The binder covers a patch of muconolactone D-isomerase where helices, strands and loops meet. Charged side chains lie on the helices and threonines along the strands, while prolines and a tryptophan offer nonpolar surface.

Target sequence: MREFLVEITTTVPEGTDPAEVDRRRAAEAVRAAELAAAGNLVRLWRPVGELRSIGVWRAADEAELHEKVLGTLPLRPWMTPTVTPLESHPNDPARVDGSR

The binder is a nanobody, with three variable loops (CDR1 to CDR3) on a framework.

Starting sequence: DVQLVESGGGLVQAGGSLRLSCAASGFTFRYDEVYWGRQAPGKGREWVSDINVDGSVAYYASSVKGRFTISRDNAKNTLYLQMNNLKPEDTALYYCVKNQLRGGRPISVWGQGTQVTVSS

Structure prediction before any mutation:
């Protein structure tokens, strides 16, 4: 599996019933937990004081990430994701081949 | 350039049906979401419906649930809205919307809209 840095800004459409927003956010939390259990969502943060997210995601490739991971999130229609494919850095302390 | 072009509006009697289309270009449609909104005369904008990227899960405003059906055709880069059992209160400009970032700021890209007028 490949890893991706995904930054998501969510914009609730004007004139959306607050009850629909609440239901959608509840469904989002359920789906995110499923994706975490499946290994697709590794870490997720929110910048302090902001309503956007920054996370590490996994999928076989970018097409799967968009279509079968991010695209299954209930809030996806209101999201603007930015995706950066990642590879291991030579100085990554989590590298498994780092005997030095 | 993102472009969204709505069509399929018209004048229809109450109880009638219309099918709206939104032709999308300038982005990878199958990776992204476009949704339907409307604006009735003298009212604010209202979210109507959206659908996930593979078309398997759809959501609707309570005012249209059971009467409207959203769908998408990723091969044709087109979003649809089938509107059945239309009511005079459905009279509005219907438009499709895509959110995106411009210089790191969220913006909405809007089609010009297609007018739906439901006479009693």
């Amino acid at each position: 599996m490949r890893e991706f840095l995904v930054e998501i800004t969510t914009t609730v459409p004007e004139g959306t019933d607050p009850a629909e927003v609440d239901r959608r956010r509840a469904a989002e939390a359920v789906r995110a937990a499923e994706l975490a259990a499946a290994g697709n969502l590794v870490r997720l943060w929110r910048p302090v004081g902001e309503l956007r997210s920054i996370g590490v995601w996994r999928a076989a490739d970018e097409a799967e990430l968009h279509e079968k991971v991010l695209g299954t999130l209930p809030l996806r229609p209101w999201m603007t994701p930015t995706v950066t494919p990642l590879e291991s850095h030579p100085n990554d302390p989590a590298r498994v081949d780092g005997s030095r | 350039d993102v472009q969204l072009v709505e069509s399929g509006g018209g004048l229809v009697q109450a109880g009638g049906s219309l099918r709206l289309s939104c032709a999308a270009s300038g982005f990878t449609f199958r990776y992204d979401e476009v949704y339907w909104g409307r604006q009735a005369p003298g009212k604010g904008r209202e979210w109507v419906s959206d659908i996930n990227v593979d078309g398997s899960v759809a959501y609707y405003a309570s005012s249209v649930k059971g009467r409207f059906t959203i769908s998408r055709d990723n091969a044709k880069n087109t979003l649809y809205l089938q509107m059945n059992n239309l009511k005079p209160e459905d009279t509005a400009l219907y438009y499709c919307v895509k959110n995106q970032l411009r210089g790191g700021r969220p913006i909405s890209v809007w089609g010009q809209g297609t007018q739906v007028t439901v006479s009693s």

All structures and binding outcomes here are computer predictions, and none is measured. Residues are numbered sequentially along each chain, not by an antibody scheme. Each mutation is made in the running best binder, initially the starting design.

## Glu33 to Leu

Would the Glu33 to Leu mutant outcompete the running best for the target?

Prediction: Yes, plausibly it would, and it becomes the running best.

In CDR1, both side chains rest against target Arg76 and Pro77. Glutamate forms no salt bridge there, so the gain may come from removing a charge that is costly to bury.

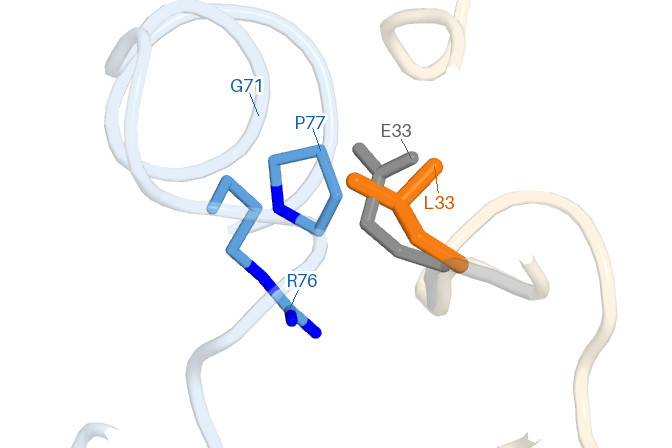
Glu33 to Leu, with the old side chain gray, the new one orange, and target Gly71, Arg76 and Pro77 blue. These views use one predicted model apiece and draw its polar contacts as dashes; a bond that most other predictions lack is treated as absent in the text.

## Leu101 to Ser

Would Leu101 to Ser be a gain or a loss for binding?

Prediction: Neither one, so Leu101 stays.

This CDR3 leucine lies against target Thr80, whereas serine only grazes target Thr80 and Thr82. Elsewhere, binder Arg30 settles against target Glu67, and binder Asn99 hydrogen-bonds to the backbone of target Trp78, perhaps compensating.

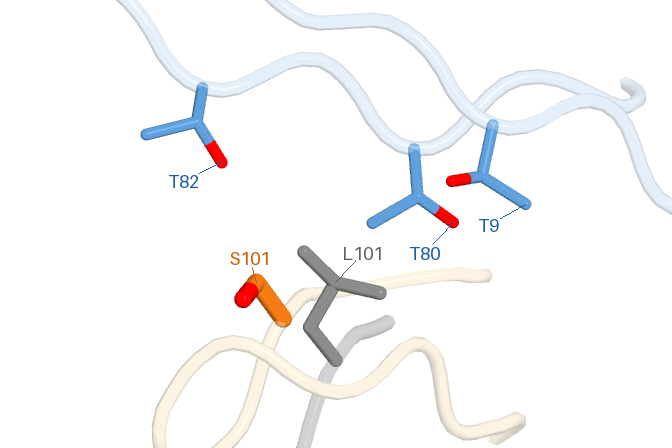
Leu101 to Ser, with target Thr9, Thr80 and Thr82.

## Leu33 to Ile

Does Leu33 to Ile improve binding, or is it a liability?

Prediction: Neither; it is neutral, and Leu33 stays.

Isoleucine meets target Arg76 and Pro77 as leucine does. At this size, the position of the branch seems unimportant.

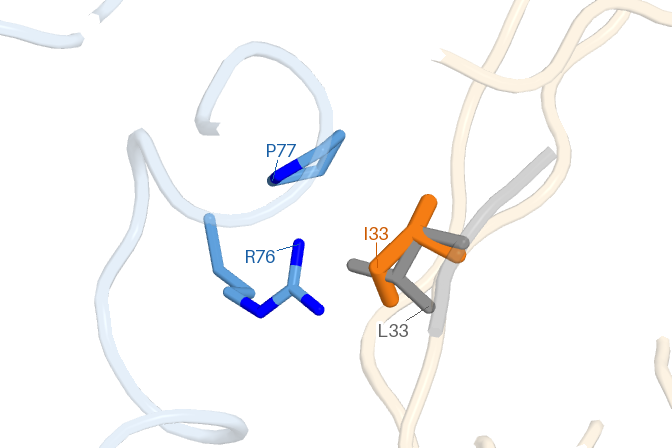
Leu33 to Ile, with target Arg76 and Pro77.

## Tyr35 to Arg

Could Tyr35 to Arg give the binder a tighter hold?

Prediction: No, the modelled hold stays similar, and Tyr35 remains.

Either CDR1 side chain leans on target Pro13, suggesting that arginine's long stem can replace the ring. Binder Arg30 gains packing with target Glu67, and binder Asn99 bonds to the backbone of target Trp78, without evident benefit.

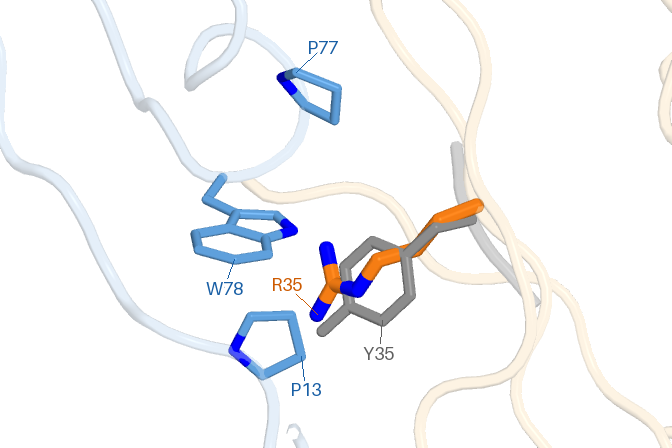
Tyr35 to Arg, with target Pro13, Pro77 and Trp78.

## Arg102 to Ser

If we introduce Arg102 to Ser, should we expect the binder to improve?

Prediction: No, expect no meaningful change. Arg102 stays.

Neither residue keeps a lasting contact with the target, which probably explains why this CDR3 charge is dispensable. Binder Arg30 again packs against target Glu67.

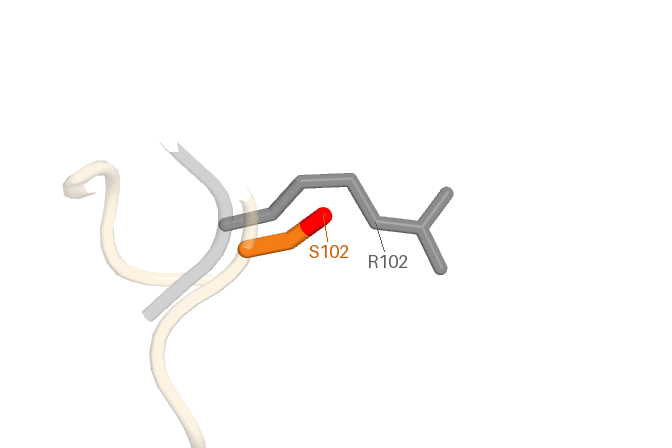
Arg102 to Ser, with no target residue near enough to draw.

## Asn52 to Leu

Would the Asn52 to Leu mutant outcompete the running best?

Prediction: Yes, plausibly. Leu52 is carried forward with Leu33.

In CDR2, asparagine only brushes target Gly71, while leucine nestles against target Thr72 and Pro77. A nonpolar side chain likely suits the threonine methyl group and proline ring. Binder Arg30 also gains packing with target Glu67, though neutral mutants share that change.

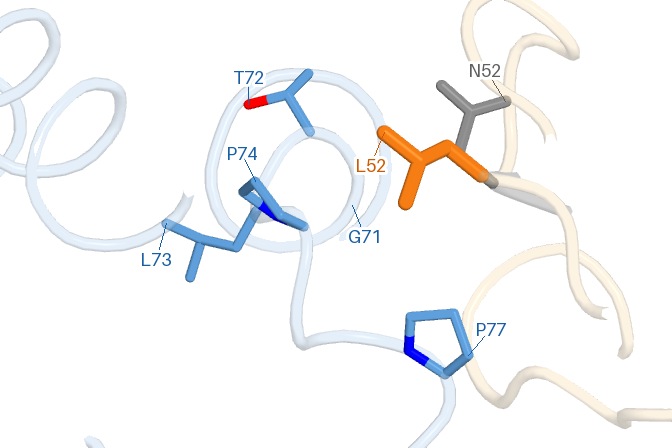
Asn52 to Leu, with target Gly71, Thr72 and Pro77.

## Asp50 to Glu

Would Asp50 to Glu be a gain or a loss for binding?

Prediction: A large loss, so Asp50 stays.

This CDR2 aspartate forms a salt bridge with target Arg24, touches target Pro77 and hydrogen-bonds to target Trp78. The mutant cannot be placed reliably on the target, so its contacts are unknown. Since the charge is unchanged, glutamate's extra methylene may upset a closely fitted polar network.

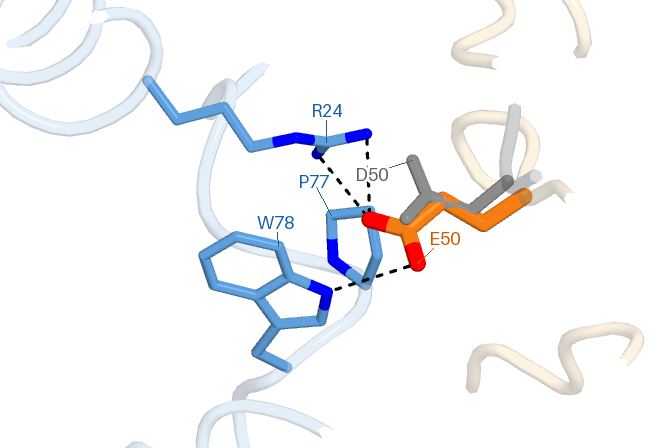
Asp50 to Glu, with target Arg24, Pro77 and Trp78.

## Leu52 to Phe

Does Leu52 to Phe improve binding, or is it a liability?

Prediction: It is a liability, and Leu52 stays.

The ring still meets target Thr72 but exchanges target Pro77 for target Leu73 and Pro74. Binder Trp47 also loses its backbone hydrogen bond to target Glu14. The bulkier residue may shift the binder out of position.

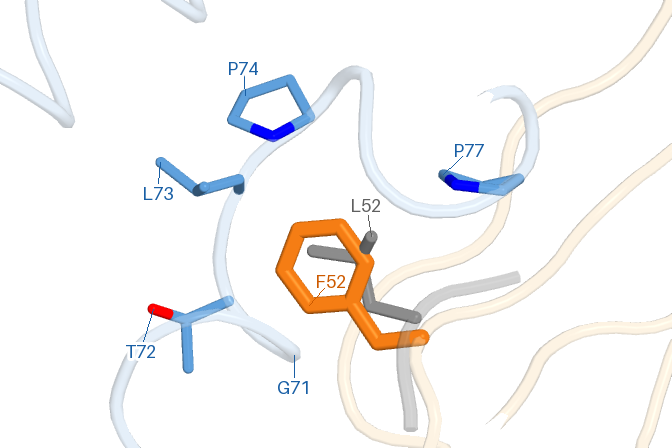
Leu52 to Phe, with target Thr72, Leu73, Pro74 and Pro77.

## Leu33 to Trp

Could Leu33 to Trp give the binder a tighter hold?

Prediction: No, a looser hold is expected. Leu33 stays.

Tryptophan retains contact with target Arg76 and Pro77 and reaches target Gly71, while binder Arg30 loses its packing against target Glu67. Despite touching more of the target, the large ring may crowd this spot.

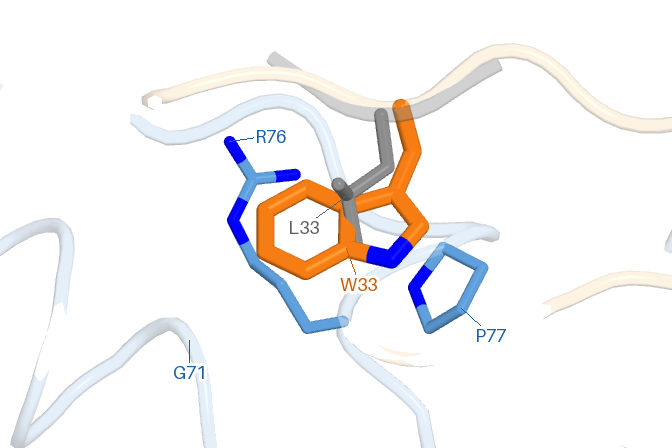
Leu33 to Trp, with target Gly71, Arg76 and Pro77.

## Leu33 to Gly

If we introduce Leu33 to Gly, should we expect the binder to improve?

Prediction: Yes, improvement is expected. Gly33 joins Leu52 in the running best.

Glycine gives up most of leucine's contact with target Arg76 and Pro77, and binder Arg30 loses its packing with target Glu67. However, binder Asn99 now lies against target Thr11 and hydrogen-bonds to the backbones of target Thr11 and Trp78. Removing the side chain may let CDR3 settle closer. Leucine's earlier advantage thus probably owes more to shedding glutamate than to its own packing.

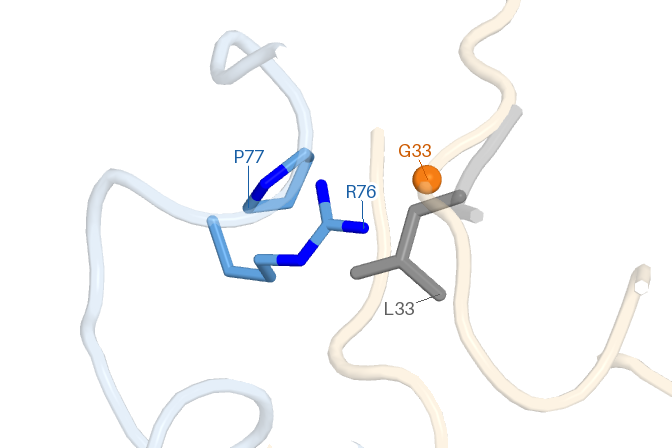
Leu33 to Gly, with target Arg76 and Pro77.

## Tyr35 to Asn

Would the Tyr35 to Asn mutant outcompete the running best?

Prediction: Plausibly not; they look evenly matched. Tyr35 stays.

Contact with target Pro13 gives way to hydrogen bonds with target Trp78 and the backbone of target Pro77. This may be an even trade, since polar groups must shed water to bond.

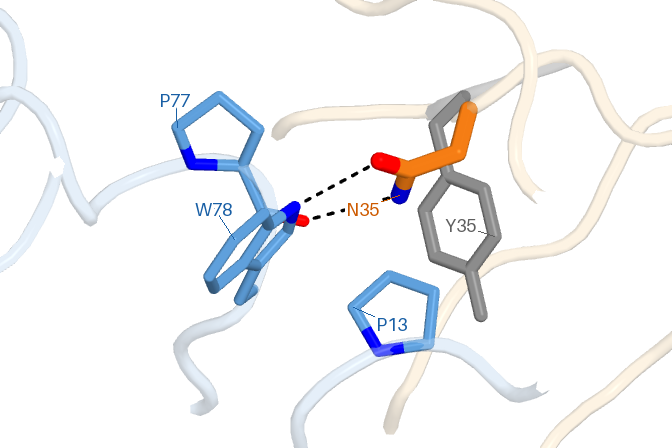
Tyr35 to Asn, with target Pro13, Pro77 and Trp78.

## Tyr31 to Val

Would Tyr31 to Val be a gain or a loss for binding?

Prediction: Neither, and Tyr31 remains.

This CDR1 tyrosine spans target Ala63, His66 and Glu67, of which valine reaches only the histidine. Both keep a backbone hydrogen bond to target Arg76, which may matter more than the ring.

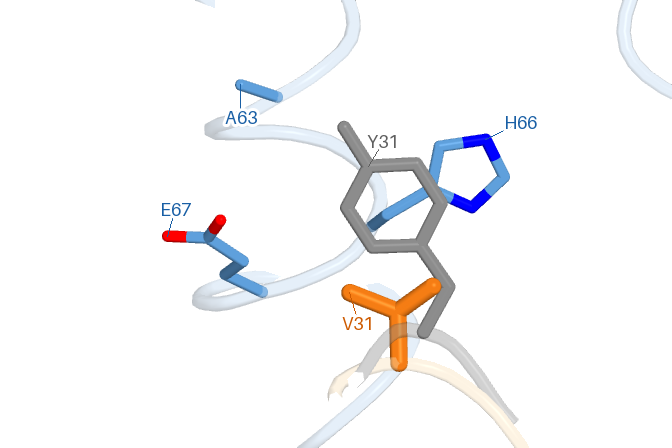
Tyr31 to Val, with target Ala63, His66 and Glu67.

## Gln100 to Glu

Does Gln100 to Glu improve binding, or is it a liability?

Prediction: It is neutral, so Gln100 stays.

In CDR3, glutamine's backbone hydrogen bond to target Thr80 fades to a glancing contact with glutamate. The contacts do not explain why losing it costs so little.

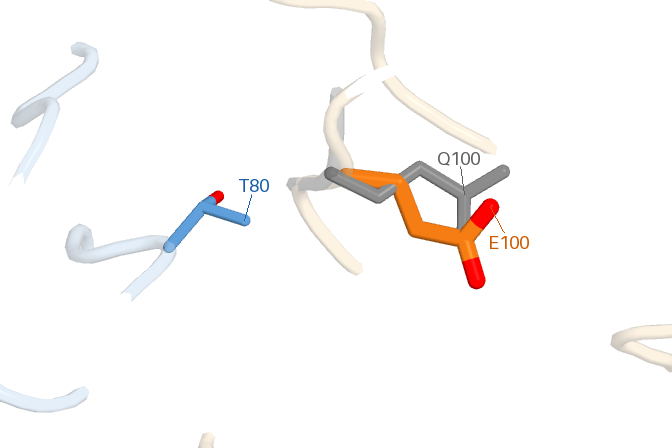
Gln100 to Glu, with target Thr80.

## Tyr31 to Trp

Could Tyr31 to Trp give the binder a tighter hold?

Prediction: No, the computed hold is similar. Tyr31 stays.

Tryptophan preserves the contacts with target Ala63, His66, Glu67 and Arg76 and adds a hydrogen bond to that glutamate. Competition from water may leave the new bond worth little.

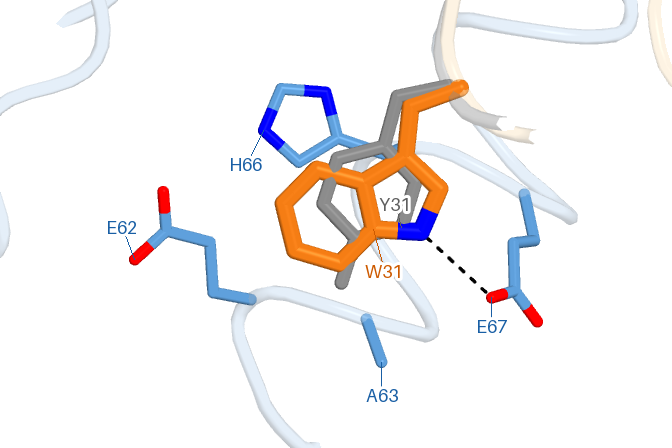
Tyr31 to Trp, with target Ala63, His66 and Glu67.

## Asn99 to Pro

If we introduce Asn99 to Pro, should we expect the binder to improve?

Prediction: No, expect much the same binding. Asn99 stays.

Proline rests against target Trp78 but forfeits asparagine's packing with target Thr11 and its hydrogen bonds to target Thr11, Trp78 and Thr80. Nonpolar contact may compensate, but the result cautions against crediting those bonds alone for the gain from binder Gly33.

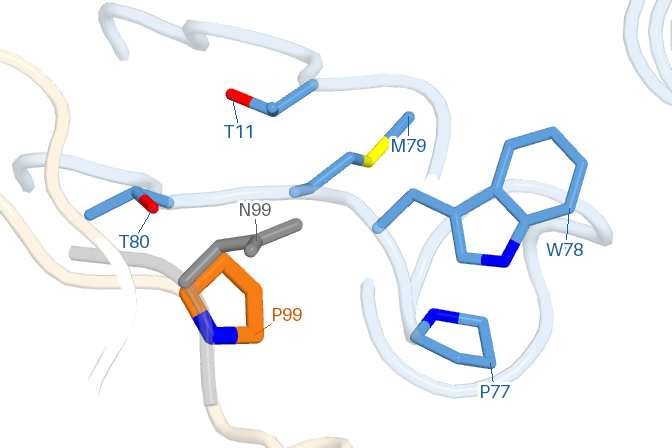
Asn99 to Pro, with target Thr11, Trp78 and Thr80.

## Gln100 to Tyr

Would the Gln100 to Tyr mutant outcompete the running best?

Prediction: Plausibly not; the two look level. Gln100 remains.

Tyrosine only skims target Thr80, and the backbone hydrogen bond is lost. As with glutamate, that bond appears dispensable.

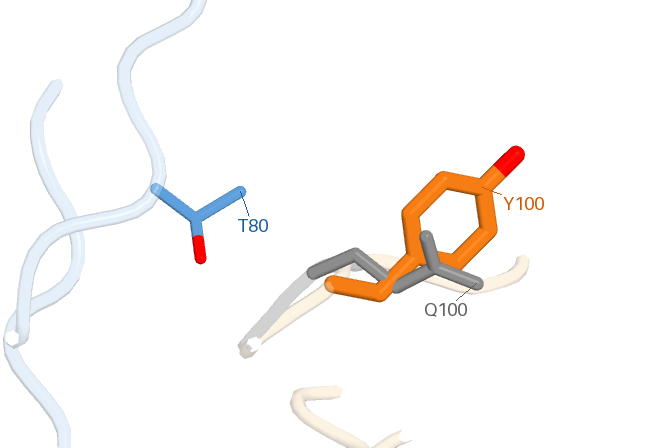
Gln100 to Tyr, with target Thr80.

## Tyr35 to Ile

Would Tyr35 to Ile be a gain or a loss for binding?

Prediction: Neither one, so Tyr35 stays.

Packing moves from target Pro13 to target Pro77 and Trp78, while binder Asn99 loses its hydrogen bonds to target Thr11, Trp78 and Thr80. The new nonpolar contact may balance those losses.

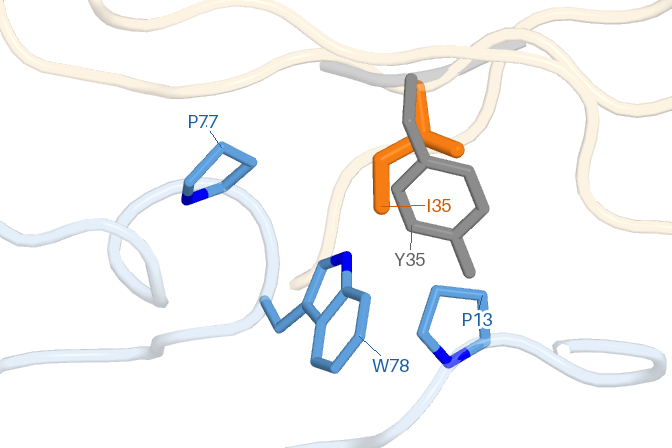
Tyr35 to Ile, with target Pro13, Pro77 and Trp78.

## Arg30 to His

Does Arg30 to His improve binding, or is it a liability?

Prediction: Neither; it is neutral, and Arg30 stays.

This CDR1 arginine forms a salt bridge with target Glu67. Histidine touches and hydrogen-bonds to the same residue, so a full positive charge seems unnecessary.

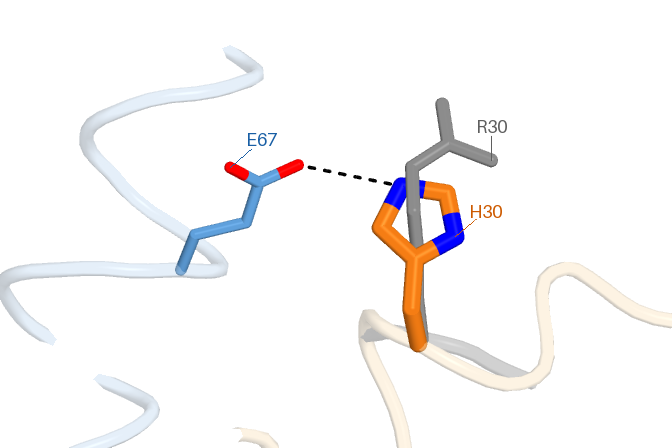
Arg30 to His, with target Glu67.

## What the predictions favor

The overall best design carries Glu33 to Gly and Asn52 to Leu. It is predicted to bind far better than the start, with a confidently modelled interface.

Final sequence: DVQLVESGGGLVQAGGSLRLSCAASGFTFRYDGVYWGRQAPGKGREWVSDILVDGSVAYYASSVKGRFTISRDNAKNTLYLQMNNLKPEDTALYYCVKNQLRGGRPISVWGQGTQVTVSS

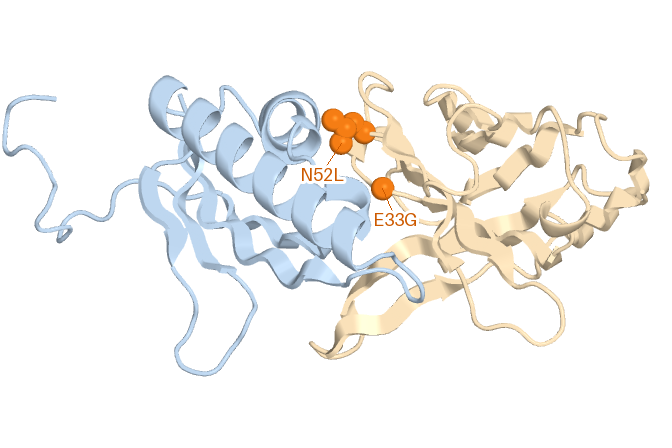
The final complex, with the target pale blue, the binder pale orange and the mutated positions as orange spheres.

The modelled interface centres on target Arg76, Pro77 and Trp78. Binder Tyr31 and Asp32 engage the arginine, binder Leu52 covers the proline, and binder Asp50 links the tryptophan with target Arg24. Around them, the binder's framework Arg45 and Trp47 meet the target loop containing Glu14, and CDR3 meets the strand threonines. Binder positions 32, 45 and 47 are untested.

In the binder, the predictions favor a short acidic aspartate at 50, a medium nonpolar leucine at 52 and no side chain at 33. Positions 30, 31, 35 and 99 to 102 tolerate the mutations tried without gaining, even from added hydrogen bonds. The predictions argue against glutamate or tryptophan at 33, asparagine or phenylalanine at 52 and, above all, lengthening Asp50 to glutamate.